Q: How does an antibody grip a mostly helical surface where lysines and acids sit among exposed hydrophobic side chains? That is the problem at this site on a DUF4919 domain-containing protein from Flavobacteriales.

The target: MDKSNSQEIIKITKQILSIDYTDMLAHKILRQTYKIIGDTENEAKYKTIQFGLLNSIVKKGDGKTCATAWPIIQIEEEYFILKMLDVKLQKQSIDNKGGLCDKMDVKTENGDQKTYYFETSRVFEGYKKLGIK

The starting Fv, heavy chain (HC) and light chain (LC): VH: EVQLQESGPSLVKPSQTLSLTCSVTGDSDIYDDTSWIRKFPGNKLEYMGYINYRGDTYYHPSLKSRISITRDTSKNQYYLQLNSVTTEDTATYYCARDEGKYWGQGTSVTVSS VL: DIVLTQSPATLSVTPGDSVSLSCRASQSIDMFLHWYQQKSHESPRLLIKYSFFRSSGIPSRFSGSGSGTDFTLSINSVETEDFGMYFCQQDLKPPLTFGGGTKLEIK

The predicted pose of the binder on its target:
Amino acid sequence: MDKSNSQEIIKITKQILSIDYTDMLAHKILRQTYKIIGDTENEAKYKTIQFGLLNSIVKKGDGKTCATAWPIIQIEEEYFILKMLDVKLQKQSIDNKGGLCDKMDVKTENGDQKTYYFETSRVFEGYKKLGIK
Amino acid sequence: EVQLQESGPSLVKPSQTLSLTCSVTGDSDIYDDTSWIRKFPGNKLEYMGYINYRGDTYYHPSLKSRISITRDTSKNQYYLQLNSVTTEDTATYYCARDEGKYWGQGTSVTVSS
Amino acid sequence: DIVLTQSPATLSVTPGDSVSLSCRASQSIDMFLHWYQQKSHESPRLLIKYSFFRSSGIPSRFSGSGSGTDFTLSINSVETEDFGMYFCQQDLKPPLTFGGGTKLEIK
């Protein structure tokens, strides 16, 4: 990716953030693009924001049941958290027993099976803010 | 199941160029950075630099004038070149991927006349 | 450069003891602190990433805590395989830097 393409990506991604400043994927894209062009200060800024958003989710539960599920506002947050936990997604399903949850059946590197739950009600609130009705 | 292995000379003369190869096998993420790290006598670790999936590099400022990190994606190999070595470059050299999750075995390099 | 100061330099313990290793950063690195173990003649092994996430396959007796400048690696009930060197590493701001290490040795 050349510098002109990177500047266009930065411009477009900042327009996304002007609409939704909590968009974790947009912060990840900015972090990665600034890393590519060697802007270490902006890379650090957006890395800090991306992981701050991640940490705010992880602190709100333990992900072990739908009742203690990690609350997300963007589907990409589920995959960022699974990558952080070093697990490989095997099966994704819906579990509505105590709320609106994504049930994520995963496998660890040593072969153990585990299940994590993500609460998704705020994903639909995000769609409403963007005018998806 | 990602495996990394460093290879290259174990002895290099001062003022010469140190050249090392990192061979990557197994099911690795093509978007991972490949990093070079060295461990000096006395257990001090130094992060030397990395190369990303596009071929963009980052180098430690103290090494920037004499380091080069390159790759051959067809061979899944990554190369470290360090010019104008001195005895202070004597170290064990490692390559690493996936933000330090996977490391090679390390290769010991002595710089001596 | 961000300097990471590890203490103590050497920690002598008996298996079964619980211990804490300290890493202090010269400026805030938020949560971007990682812990490695290195035994003699082995490669470094990632234990804890981002201050408190255990890497895959790491026993639950290892845990990490802290943010900003003060970080702790805790080992609950040290086992004989735990003896060796422990390093902290930051990856918020280049150059990426390591601490000087703590040697965990048998008393």

A: It has to cover the greasy parts and find partners for the charges. All structures and outcomes here are computed, and none has experimental support. Numbering is sequential along each chain. The best design so far is the reference, and each variant is built on it and compared with it.

Q: In CDR-L2, LC F52 grazes target N55, and LC F53 rests on target M84 and L85. Can I order LC F52Y+F53S without losing binding?

A: No, predicted binding drops sharply, and no reliable pose emerges. Serine probably leaves that hydrophobic pair uncovered, though tyrosine may share the blame.

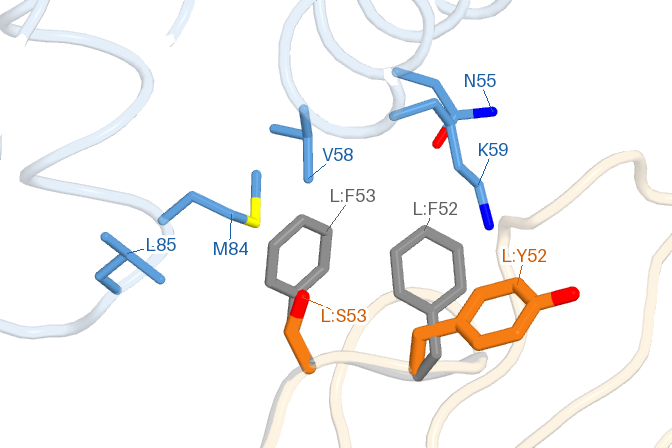
LC F52Y+F53S overlaid on the reference pose near target N55, M84 and L85, with old side chains gray, new ones orange and target residues blue. Dashes in these pictures mark polar contacts in a single prediction; the discussion ignores those that don't recur across predictions.

Q: HC R54 lies against target M1 and I36, while the backbone of LC S56 hydrogen-bonds to target D86. Is HC R54S + LC S56P likely to be stickier?

A: No, it is predicted to be less sticky. Serine makes no lasting contact, probably being too short. Proline, which lacks a backbone NH, still touches D86 but loses the hydrogen bond and a contact with target E109.

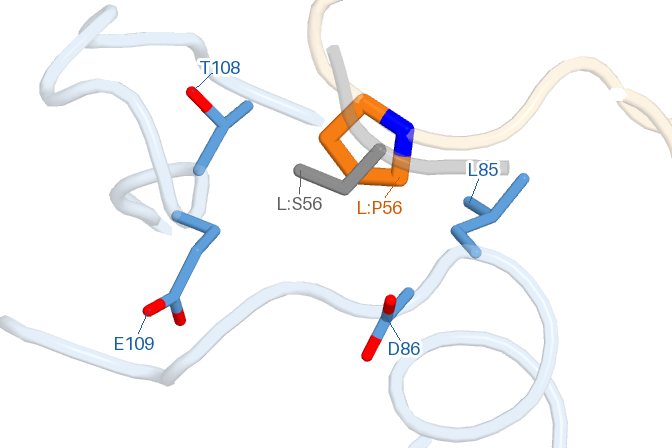
LC S56P beside target D86 and E109.

Q: HC Y50 leans on target K35. True or false: HC Y50R + LC F52L binds less well than the reference.

A: True, by prediction. Leucine still skims target N55, but arginine puts a positive charge beside K35, so repulsion is the likelier cause.

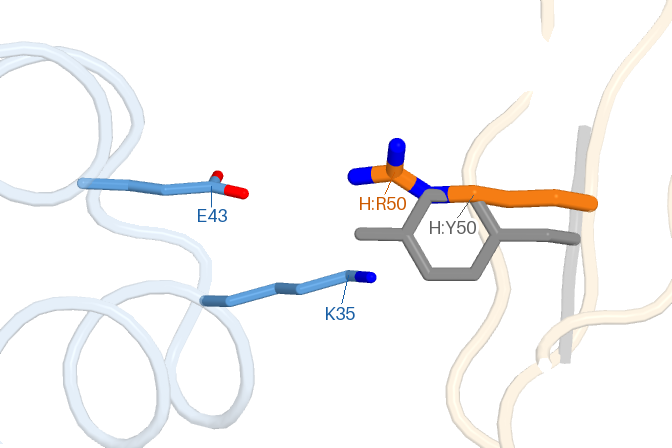
HC Y50R with target K35 and E43.

Q: HC N52 just reaches target I36. Is HC N52Q + LC F53A, which also changes the ring on target M84 and L85, safe to order?

A: No, modelled binding falls steeply, with no trustworthy pose. Shrinking LC F53 again accompanies a large loss, suggesting its bulk matters, though glutamine could contribute.

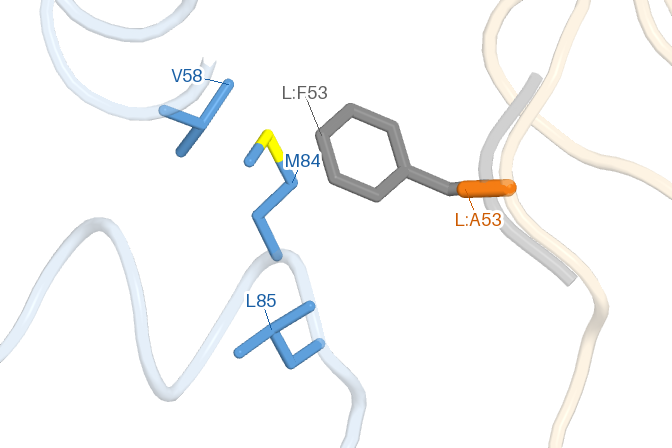
LC F53A near target V58, M84 and L85.

Q: HC K101 forms salt bridges with target D86 and E109. LC K49, in the framework, pairs with D86 and hydrogen-bonds to the target M84 backbone. Would HC K101H + LC K49M be stickier?

A: No, far less sticky in prediction, and its placement is uncertain. Methionine is neutral and histidine mostly so, which probably leaves the acids without partners.

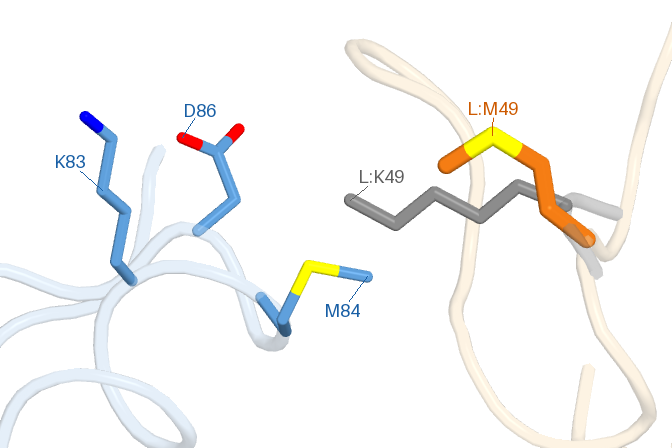
LC K49M near target K83, M84 and D86.

Q: LC F32 in CDR-L1 sits against target K47, T48 and F51. True or false: LC F32L+F52P, also replacing the ring near target N55, weakens binding.

A: False; it is predicted to bind about as well, and the reference stays. Leucine keeps K47 and F51 but loses T48, while proline makes no lasting contact. Apparently neither ring is indispensable.

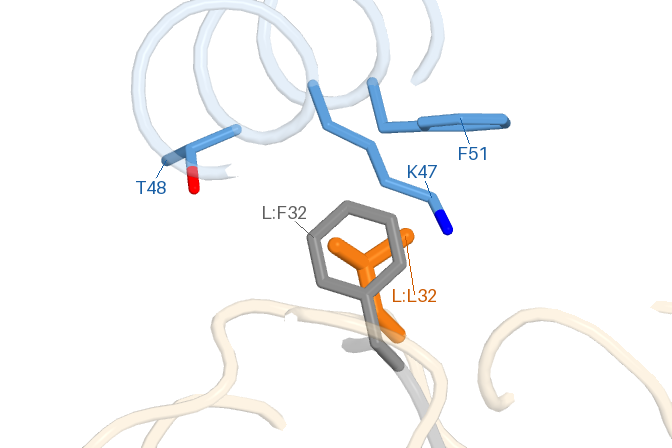
LC F32L with target K47, T48 and F51.

Q: HC D27 brushes target K88. Can I order HC D27E + LC F32K, with lysine replacing the ring on target K47 and F51, and keep binding?

A: No, expect a large drop, with no dependable pose. A positive charge beside K47, at a partly hydrophobic spot, is a plausible cause, but the glutamate is not cleared.

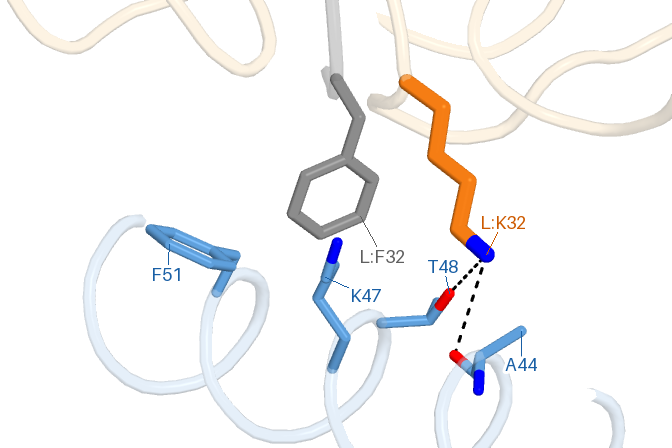
LC F32K near target A44, K47, T48 and F51.

Q: LC D30 skims target T48, and LC L92 rests on target A44. Does LC D30M+L92I make it stickier?

A: No, it is predicted to be much less sticky and finds no convincing pose. The old contacts do not explain so large a loss.

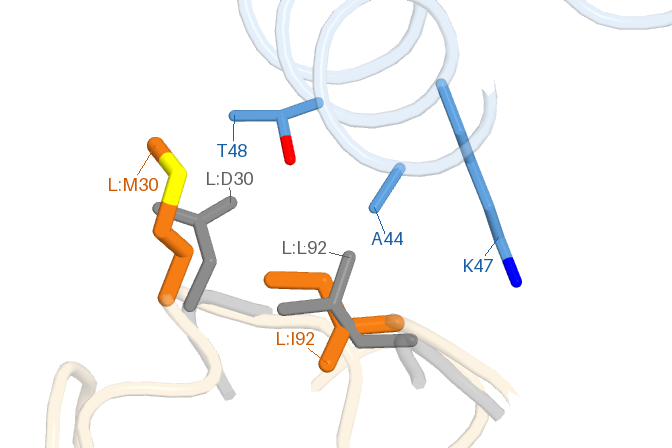
LC D30M+L92I near target A44, K47 and T48.

Q: HC Y102 hydrogen-bonds to target E109, and LC P94 in CDR-L3 meets target T40. True or false: HC Y102H + LC P94S falls short of the reference.

A: True, by a wide predicted margin, and the pose is unresolved. Histidine may not reach E109, or serine may loosen a loop that proline stiffens.

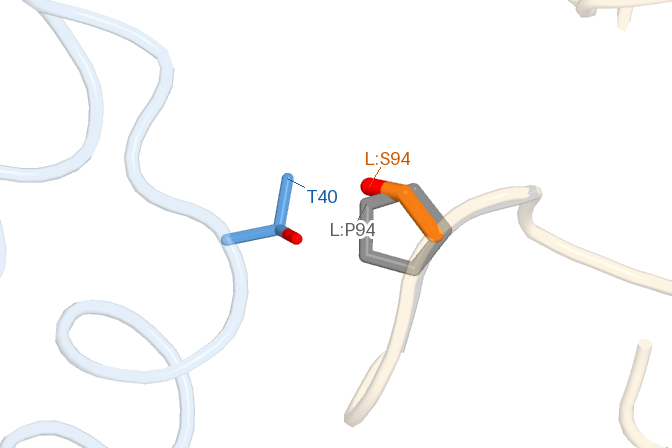
LC P94S overlaid on the reference pose beside target T40.

Q: HC D27 and LC F52 only graze target K88 and N55, respectively. Can I safely order HC D27E + LC F52Y?

A: No, computed binding drops heavily, without a credible pose. Such light contacts offer no explanation. Both substitutions appear in earlier large losses, but neither appears alone.

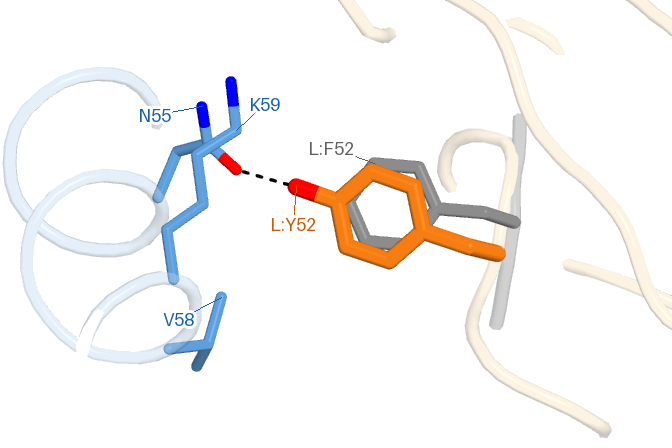
LC F52Y near target N55, V58 and K59.

Q: HC N52 in CDR-H2 skims target I36, and HC D98 in CDR-H3 has no regular target contact. Is HC N52T+D98N stickier?

A: Yes, it is predicted to be stickier and becomes the reference. Threonine just touches target K35, and asparagine stays off the target, so contacts say little about why. A compact side chain at HC 52 or the lost charge at HC 98 might help the loops settle.

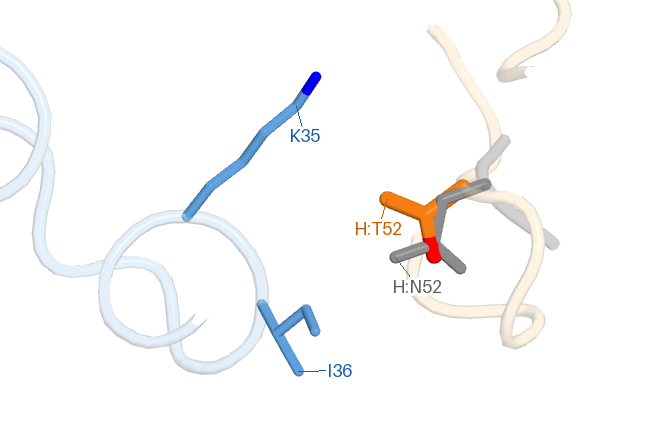
HC N52T beside target K35 and I36.

Q: True or false: LC F52L+P94I, replacing the residues by target N55 and T40, binds less well than this new reference.

A: True, much less well in prediction, with no reliable pose. The same leucine accompanies a smaller loss earlier, so suspicion leans toward removing the proline.

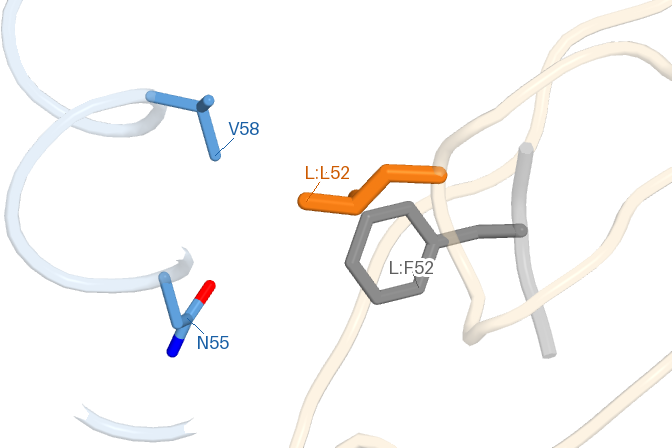
LC F52L near target N55 and V58.

Q: LC D91 holds target K47 through a salt bridge and a backbone hydrogen bond, and LC F32 lies against that same lysine. Can I order LC F32Y+D91N without worry?

A: No, predicted binding falls sharply, and the pose is uncertain. Asparagine cannot balance the lysine's charge, a likely cost, though tyrosine's hydroxyl may also fit poorly.

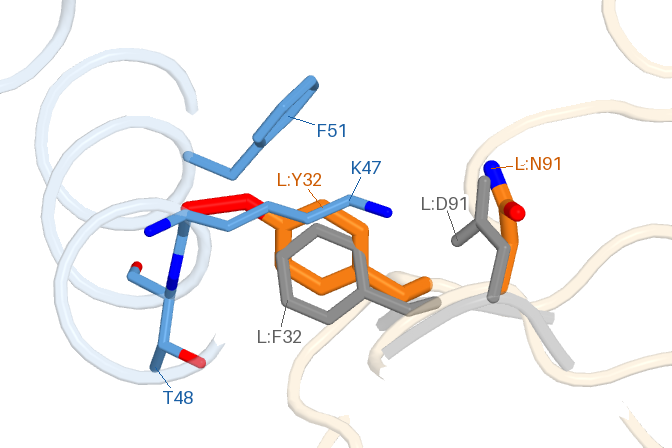
LC F32Y+D91N near target K47, T48 and F51.

Q: HC D56 brushes target I36, while LC L96 has no lasting target contact. Is HC D56T + LC L96Y likely to be stickier?

A: Yes, the prediction improves, making this the reference. HC T56 nestles against I36 and hydrogen-bonds to its backbone, while LC Y96 grazes target E43. HC T52 now settles on target K35 and I36, and LC F53 reaches target V58, although LC K93 leaves target A44. Threonine's methyl and hydroxyl plausibly suit an isoleucine with exposed backbone, but credit cannot be split between the substitutions.

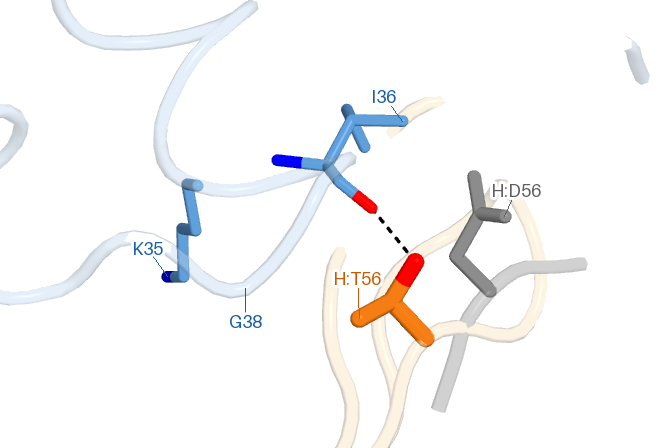
HC D56T with target K35, I36 and G38.

Q: HC R54 still covers target M1 and I36, and LC F32 covers target K47, T48 and F51. True or false: HC R54F + LC F32D binds less well.

A: True, according to the prediction. Phenylalanine keeps M1 and I36, but HC T52 slips off I36. Aspartate forms a salt bridge with K47 while giving up T48 and F51. LC D30 gains a hydrogen bond to T48, and LC Y50 and L92 close on K47, yet these gains apparently do not repay the lost hydrophobic contact.

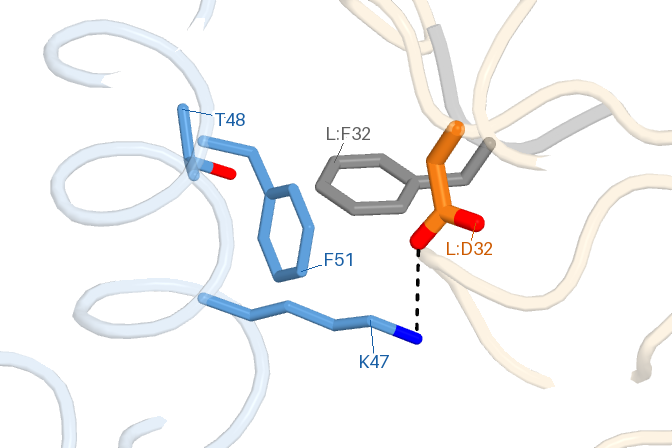
LC F32D with target K47, T48 and F51.

Q: HC Y53 rests on target I36, and LC P94 on target T40. Can I order HC Y53I + LC P94D without losing binding?

A: No, expected binding drops steeply. Isoleucine loses its hold on the target, and aspartate hardly reaches T40. HC T52 and T56 also stop pressing on I36, though LC D30 settles against target T48. The cluster around I36 seems to loosen, and another proline replacement fares badly.

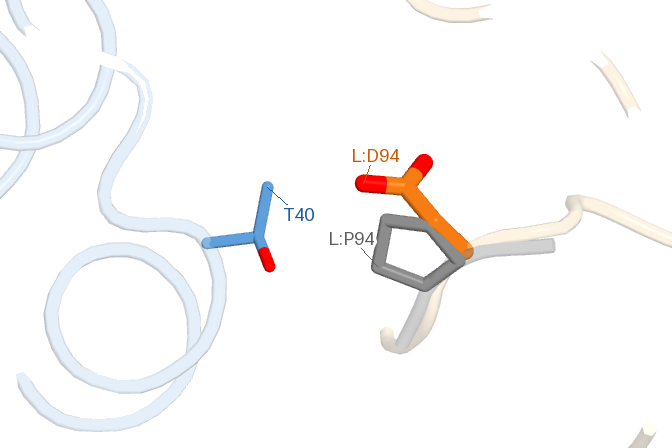
LC P94D beside target T40.

Q: Which design is best overall?

A: The one carrying HC N52T+D56T+D98N + LC L96Y. It is predicted to bind far better than the start, with a confidently modelled interface.

Its sequence: VH: EVQLQESGPSLVKPSQTLSLTCSVTGDSDIYDDTSWIRKFPGNKLEYMGYITYRGTTYYHPSLKSRISITRDTSKNQYYLQLNSVTTEDTATYYCARNEGKYWGQGTSVTVSS VL: DIVLTQSPATLSVTPGDSVSLSCRASQSIDMFLHWYQQKSHESPRLLIKYSFFRSSGIPSRFSGSGSGTDFTLSINSVETEDFGMYFCQQDLKPPYTFGGGTKLEIK

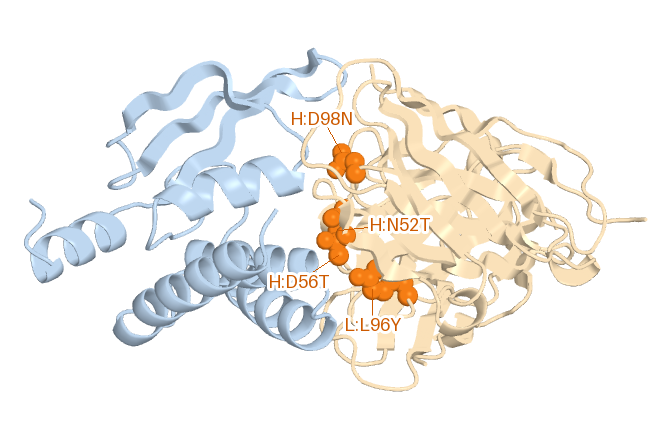
The final complex, with the target pale blue, the binder pale orange and side chains differing from the start as orange spheres.

Q: What does this target want from a binder?

A: The predictions favor hydrophobic cover bordered by matched charges, though paired substitutions make each position's role an inference. Target F51, V58, M84 and L85 take nonpolar or aromatic partners: LC M31, F32, Y50 and F53, with leucine apparently tolerated at LC 32. Around target K35 and I36, the favored arrangement is threonines at HC 52 and 56 alongside HC Y50, Y53 and R54.

For the charges, keep HC D33 opposite target K35, LC D91 opposite target K47, LC K49 opposite target D86 and HC K101 opposite target E109. Keep LC S56 for its backbone hydrogen bond and LC P94 against target T40. Avoid positive charges beside the target's lysines, neutralized salt bridges, small residues at LC 53 and charged ones at LC 32.